Biochemist: The target is a YcfA-like protein from the Terrabacteria group: MPSKEVKELVKKLESQGFTCETTRKNHIKVRANGKLITTLPATPSDYRALKNAIRLLAKAGFKN

The starting nanobody, numbered sequentially along its chain, is: QVQLQESGGGLVQAGGSLRLSCAASGRTISTYYMGWYRQAPGKEREFVATISTKGYTNYADSVKGRFTISRDNAKNTVYLQMNSLKPEDTAVYYCAAKELGSLVYRGYGGGPFDYWGQGTQVTVSS

In silico complex, binder last:
Amino acid sequence: MPSKEVKELVKKLESQGFTCETTRKNHIKVRANGKLITTLPATPSDYRALKNAIRLLAKAGFKN
Amino acid sequence: QVQLQESGGGLVQAGGSLRLSCAASGRTISTYYMGWYRQAPGKEREFVATISTKGYTNYADSVKGRFTISRDNAKNTVYLQMNSLKPEDTAVYYCAAKELGSLVYRGYGGGPFDYWGQGTQVTVSS
């Protein structure tokens, strides 16, 4: 179900040490050091939500 | 499918050290995000440490400076060095693995990781 773009983003996150957990509602919880940073939609129909999530990840050290 | 087997648990006095090992079989762990979790009786399974495919590490605040996660891809093994152990570290310790980019929902007990070992008991006495 998740888009190809979301899967590639998850690969980047995990390679940089973030933990990604898919939920029952098909969202992806992203954590660093056990702390929730943000939640991604697995199928992004809301581009603003995805953009905001990436901004929060960058604050946590993610290099997109 | 990767299978994980923990070892190295046991009884140790407070202030002591243990080194846990997680031997993987079935697949090489070079493309797997690896972690250690623990569960004390009556409590939820909690994050301890993770190590990415590129060696980035994360630690729970309660273990920072005392525990070190490492991986040896040539031996297909992940380690957890536990120093300055406290009675509150008493738990069953589980090794976990997630293939890079996996988005599979696992439900209860699956958490963020796809594969789990059977656990090794660590008991820290006063």

Structural biologist: Every structure and outcome here is predicted, and none is measured.

Biochemist: The first round pairs K98S with S102G in the binder's CDR3. What happens?

Structural biologist: K98 lies against target E14 and forms a salt bridge with it, while S102 only grazes target K7 and E14. Predicted binding is far weaker, so the starting design remains the template. The variant has no reliable placement on the target. Losing the charge pair is a plausible cause, but this round cannot separate the substitutions.

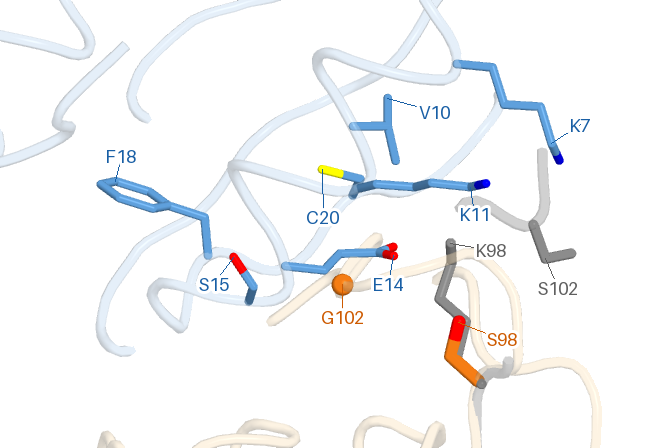
K98S and S102G are overlaid on the earlier pose, with old side chains gray, new ones orange and target residues, including K7 and E14, blue. Each close-up shows one of several predicted models, with close polar atoms joined by dashes; the text counts only contacts that most of the models share.

Biochemist: What about Y33I in CDR1?

Structural biologist: The tyrosine covers target E14, G17, F18 and T19, hydrogen bonding to T19 and the G17 backbone. Predicted affinity rises, and this becomes the template. Isoleucine keeps only the E14 contact, and binder G101 loses its backbone hydrogen bond to target K7. Those losses don't explain the gain; perhaps a smaller side chain fits more comfortably.

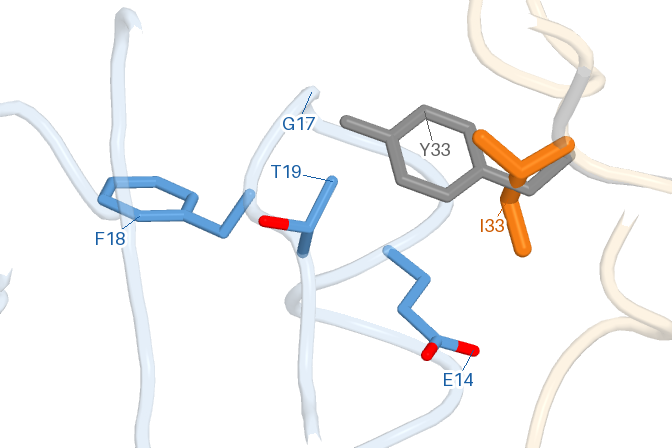
Y33I is shown with target E14, G17, F18 and T19.

Biochemist: And L100Q with G101T, in CDR3?

Structural biologist: L100 rests on target K11 and E14, and the G101 backbone hydrogen bonds to E14. The pair ranks lower and is dropped. Q100 touches E14 and bonds to the K11 backbone, while T101 keeps the E14 bond and reaches K11. Burying a polar amide may be costly, though either substitution could be responsible.

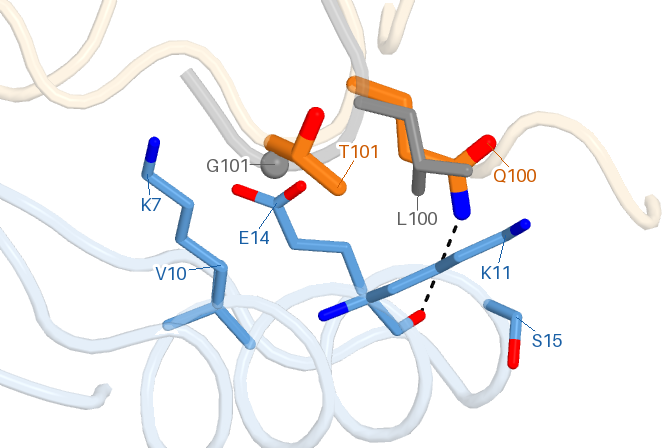
L100Q and G101T appear beside target K11, E14 and S15.

Biochemist: Further along that loop, what does V104Q do?

Structural biologist: The valine only brushes target T22. Predicted affinity is essentially unchanged, and valine stays. Glutamine makes equally little contact, suggesting a peripheral position.

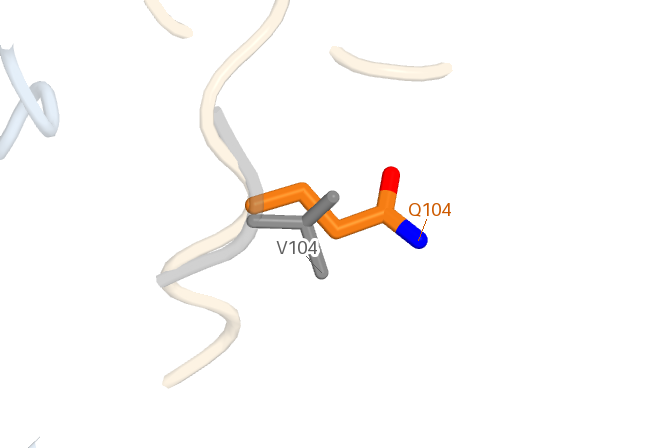
V104Q is shown with no target residue close enough to draw.

Biochemist: How does K98G fare?

Structural biologist: It removes the lysine that pairs with target E14. Predicted binding is weaker, so K98 stays. Glycine makes no lasting contact, binder L100 loses target K11, and binder P112 trades target E21 for T19. The salt bridge probably helps hold CDR3 against the target helix.

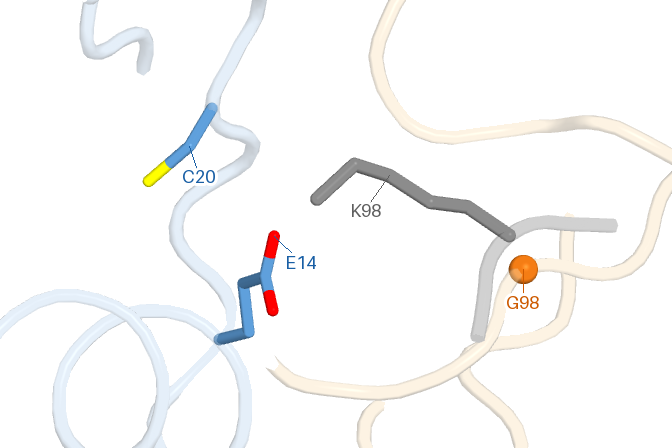
K98G is shown with target E14 and C20.

Biochemist: What about L100I?

Structural biologist: Leucine sits against target K11 and E14. The variant ranks about level, leaving the template unchanged. Isoleucine keeps both contacts and adds target S15, while binder S52 stops packing there, so the changes may cancel.

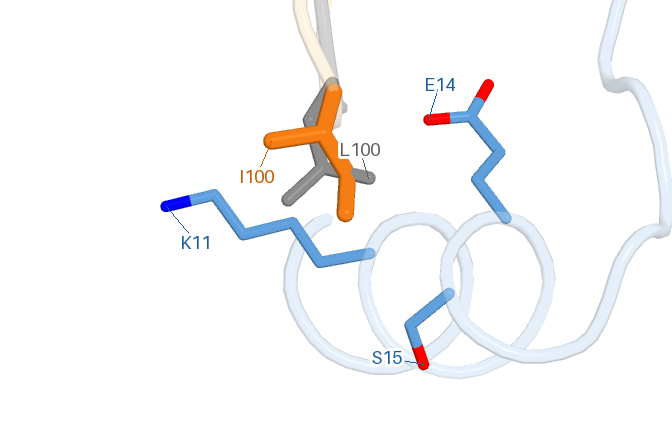
L100I appears with target K11, E14 and S15.

Biochemist: And L100T?

Structural biologist: Replacing that same leucine on target K11 and E14 hardly moves predicted affinity, and leucine stays. Threonine hydrogen bonds to E14, possibly offsetting the lost packing, while binder S52 lets go of target S15.

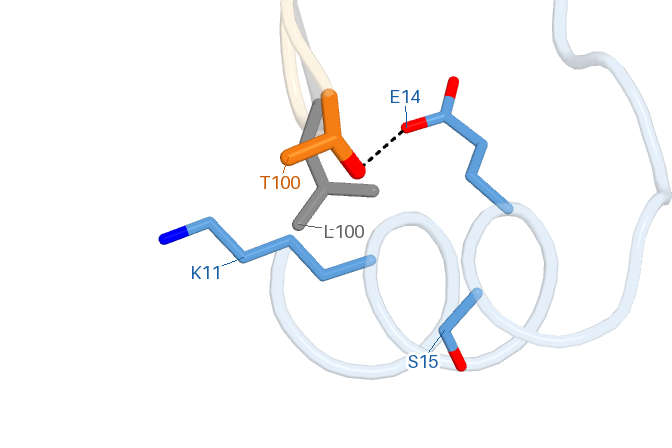
L100T appears with target K11, E14 and S15.

Biochemist: What does L100F do?

Structural biologist: A ring replaces the leucine over target K11 and E14. Predicted binding is far stronger, and F100 enters the template. It spans K11, E14 and S15, and binder P112 picks up target T19, although binder S52 loses its hydrogen bond and packing with S15. Isoleucine reaches the same residues, so the advantage probably comes from a broad, flat face covering the hydrocarbon parts of these polar side chains.

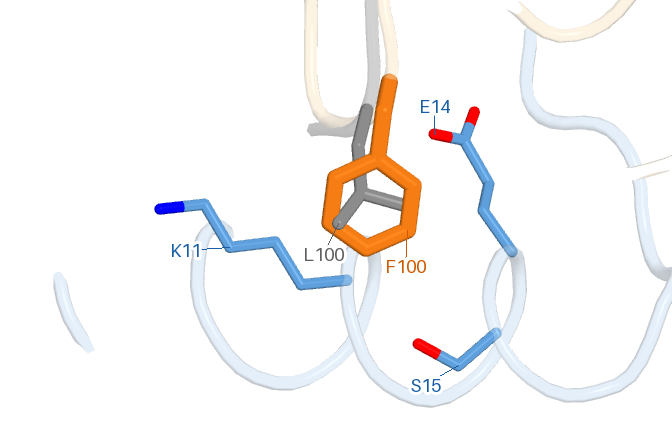
L100F appears with target K11, E14 and S15.

Biochemist: How about V104T?

Structural biologist: Valine still just skims target T22. The predicted effect is neutral, and the template stands. Threonine skims it too, so polarity seems to matter little here.

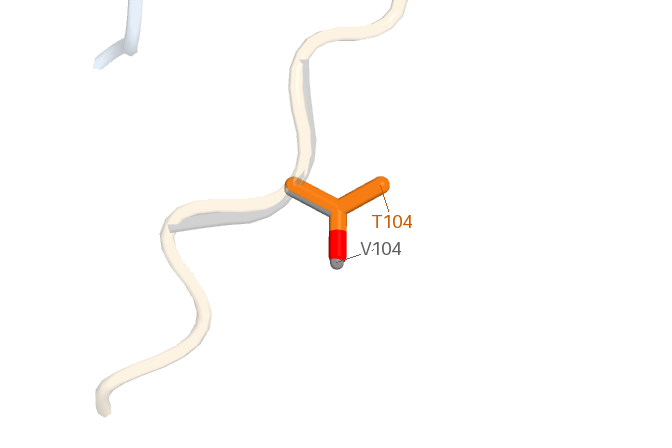
V104T is shown with no target residue in drawing range.

Biochemist: In CDR2, what comes of Y56N?

Structural biologist: The tyrosine now lies across target S15, Q16 and G17, where the helix ends. Predicted binding is about the same, and Y56 remains. Asparagine touches only Q16, suggesting that the ring's wider coverage adds little.

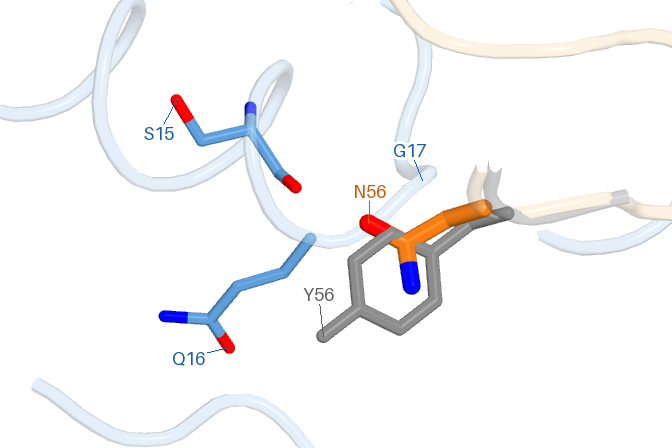
Y56N is shown beside target S15, Q16 and G17.

Biochemist: And S52K in the same loop?

Structural biologist: The serine has only glancing contact with target E14 and G17. Predicted affinity falls sharply, so S52 is kept. Lysine presses on G17, and binder N58 loses its hydrogen bonds to the backbones of target G17 and N33, though it gains another to N33. Binder K54 also loses target S15. The long side chain likely pushes CDR2 out of position.

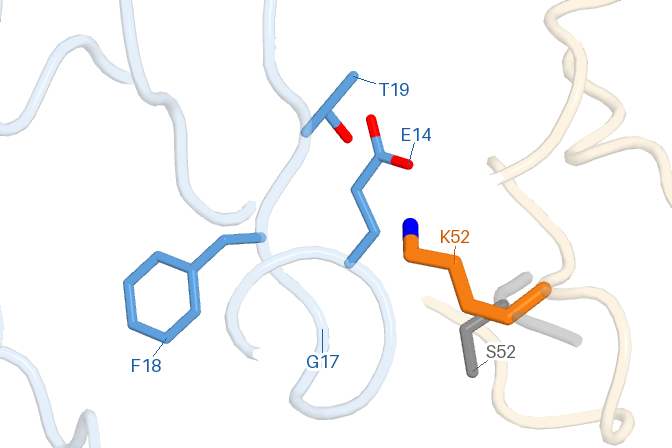
S52K is shown with target E14, G17, F18 and T19.

Biochemist: What happens with T50S in CDR2 and S102D in CDR3?

Structural biologist: T50 has no persistent target contact, and S102 scarcely reaches target E14. The predicted effect is positive, and both join the template. S50 still makes no lasting contact, and D102 only grazes target E14 and C20. The contacts don't explain the gain, and neither substitution can be credited alone.

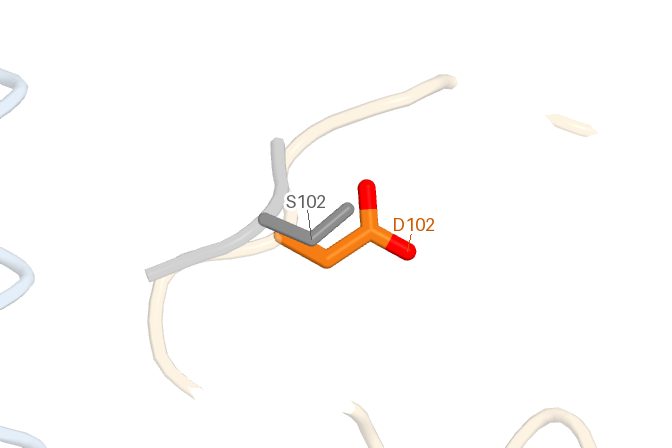
S102D is shown with no target residue near enough to draw.

Biochemist: What about K54L in CDR2 with G111H in CDR3?

Structural biologist: K54 leans on target S15, and G111 brushes target E21. This variant ranks lower and is set aside. Leucine keeps the S15 contact, histidine skims target E21 and R31, and the backbone of binder G109 gains a hydrogen bond to E21. Nothing there accounts for the decline or singles out either substitution.

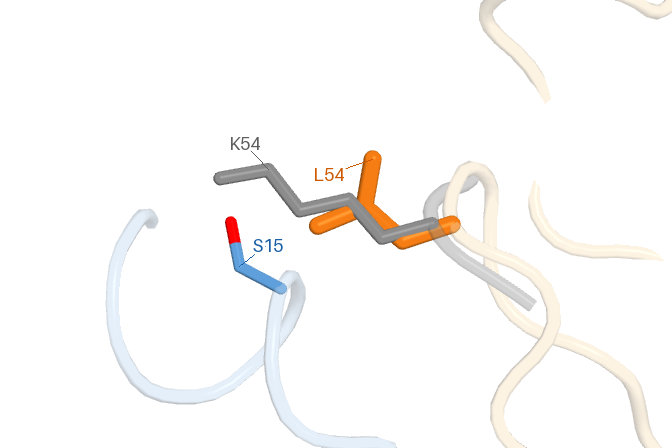
K54L appears beside target S15.

Biochemist: How does G101T do on its own?

Structural biologist: The glycine backbone hydrogen bonds to target E14. Predicted affinity holds roughly steady, and glycine stays. Threonine preserves that bond and touches target V10 and K11; binder L103 gains target C20, while F100 loses target S15. This points toward L100Q as the earlier pair's liability, although the template has since changed.

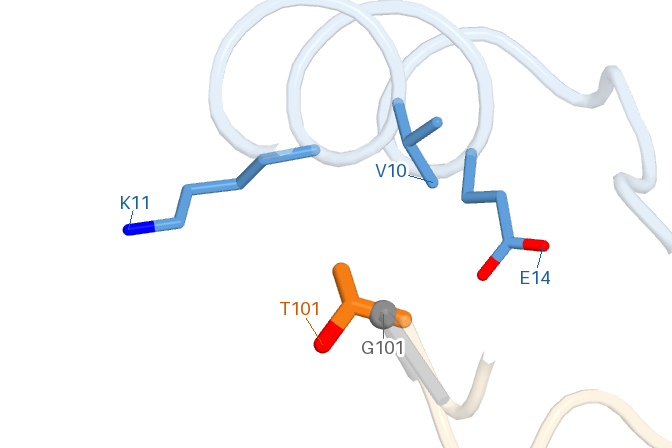
G101T is shown with target V10, K11 and E14.

Biochemist: And K98W together with F100I?

Structural biologist: K98 supplies the salt bridge to target E14, and F100 covers target K11, E14 and S15. Predicted binding is much weaker, and neither is adopted. No dependable binding arrangement emerges. Losing both the charge and the flat ring at 100 could undermine the grip on the helix, but their shares are unknown.

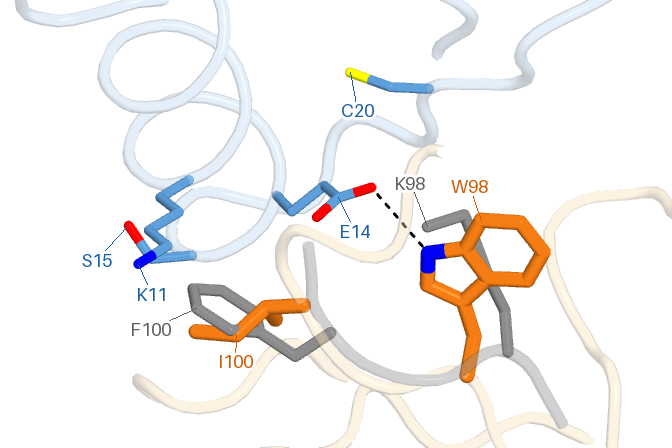
K98W and F100I appear with target K11, E14, S15 and C20.

Biochemist: What does restoring tyrosine with I33Y do?

Structural biologist: Isoleucine touches just target E14. The reversal ranks far lower, so I33 stays. Tyrosine again covers target E14, G17, F18 and T19 and bonds to the G17 backbone, though not to T19, and binder L103 gains target K7. Both directions of this swap favor isoleucine, perhaps because the ring crowds the interface. More contact need not mean higher predicted affinity.

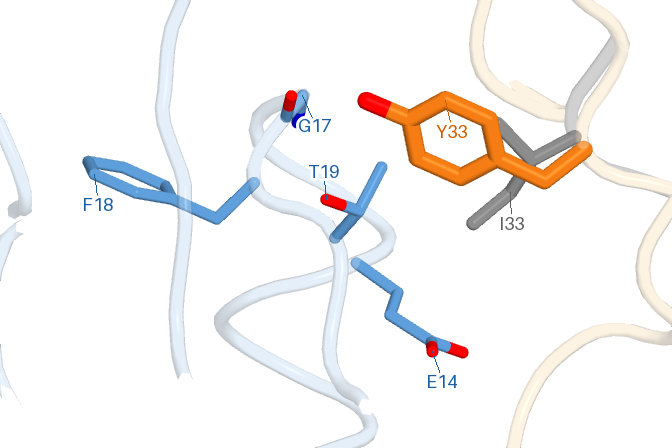
I33Y is shown with target E14, G17, F18 and T19.

Biochemist: What about K98S alone?

Structural biologist: The lysine pairs with target E14, and predicted affinity falls steeply without it, so the template is unchanged. The variant cannot be placed with confidence. Serine is short and uncharged, and this substitution could by itself explain the first round's result.

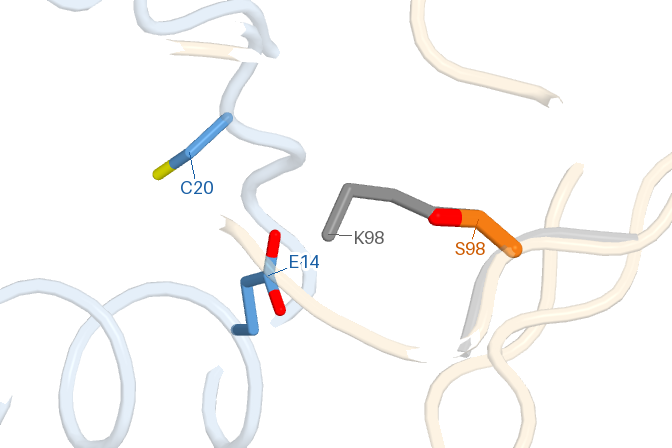
K98S is overlaid on the earlier pose beside target E14 and C20.

Biochemist: And K98Y?

Structural biologist: Tyrosine replaces the same partner of target E14. Predicted binding is far weaker, with no trustworthy placement, and lysine stays. Small and large neutral residues both do poorly, which suggests that bulk cannot replace the positive charge.

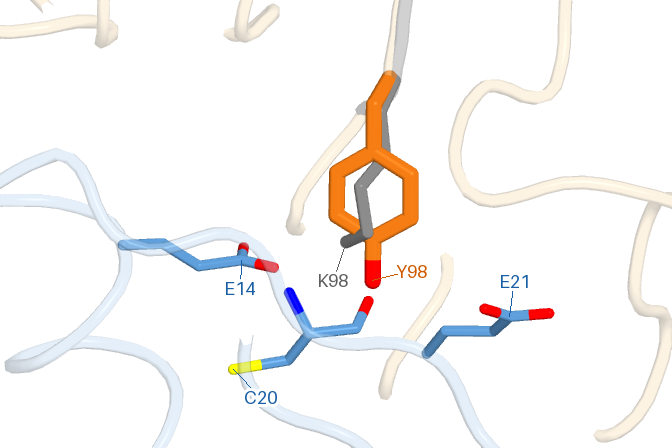
K98Y is overlaid on the earlier pose beside target E14, C20 and E21.

Biochemist: How does F100P fare?

Structural biologist: The ring lies over target K11, E14 and S15. The predicted effect is strongly negative, and F100 is retained. Proline hardly reaches K11 and E14. It probably sacrifices the broad packing surface, and its constrained backbone may also distort the loop.

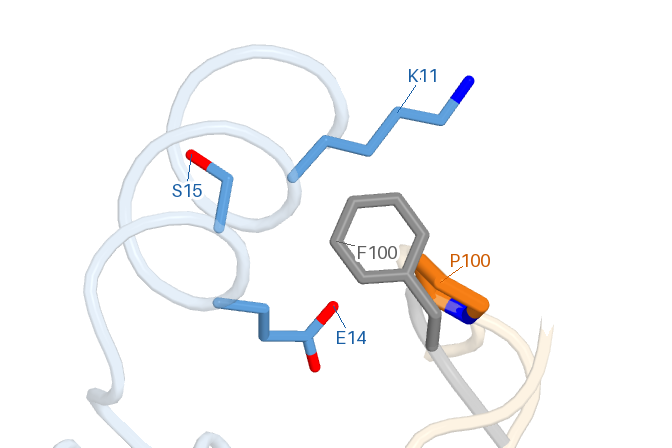
F100P appears with target K11, E14 and S15.

Biochemist: Which design ranks highest overall?

Structural biologist: The template carrying Y33I, T50S, L100F and S102D ranks far higher than the start and has a confidently predicted interface: QVQLQESGGGLVQAGGSLRLSCAASGRTISTYIMGWYRQAPGKEREFVASISTKGYTNYADSVKGRFTISRDNAKNTVYLQMNSLKPEDTAVYYCAAKEFGDLVYRGYGGGPFDYWGQGTQVTVSS

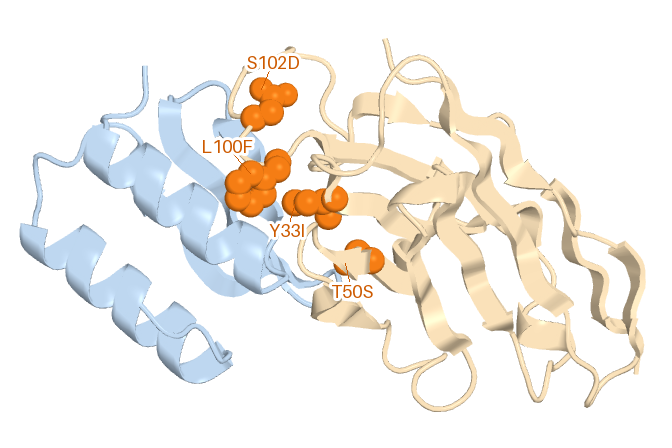
The whole complex shows the target in pale blue and the binder in pale orange, with side chains that differ from the start as orange spheres.

Biochemist: So what does this target want from a binder?

Structural biologist: The predictions favor a binder built around target E14: lysine at 98 for the salt bridge, phenylalanine at 100 across the helix face, isoleucine rather than tyrosine at 33, and a backbone hydrogen bond from 101. They also favor a small serine at 52, which seems to let binder N58 reach the target backbone, and S50 with D102 as a pair, for unclear reasons.

Other modelled contacts go untested by substitution. Binder L103 nestles against target P2, V10 and I28, and binder Y105 lies along target T22 to R24. Binder F47 and Y59 meet target N33, and binder D61 pairs with target K35.

Binder positions 56 and 104 tolerate the polar replacements tried. The predictions argue against a neutral residue at 98, proline at 100, a long lysine at 52, and choosing any side chain simply because it touches more of the target.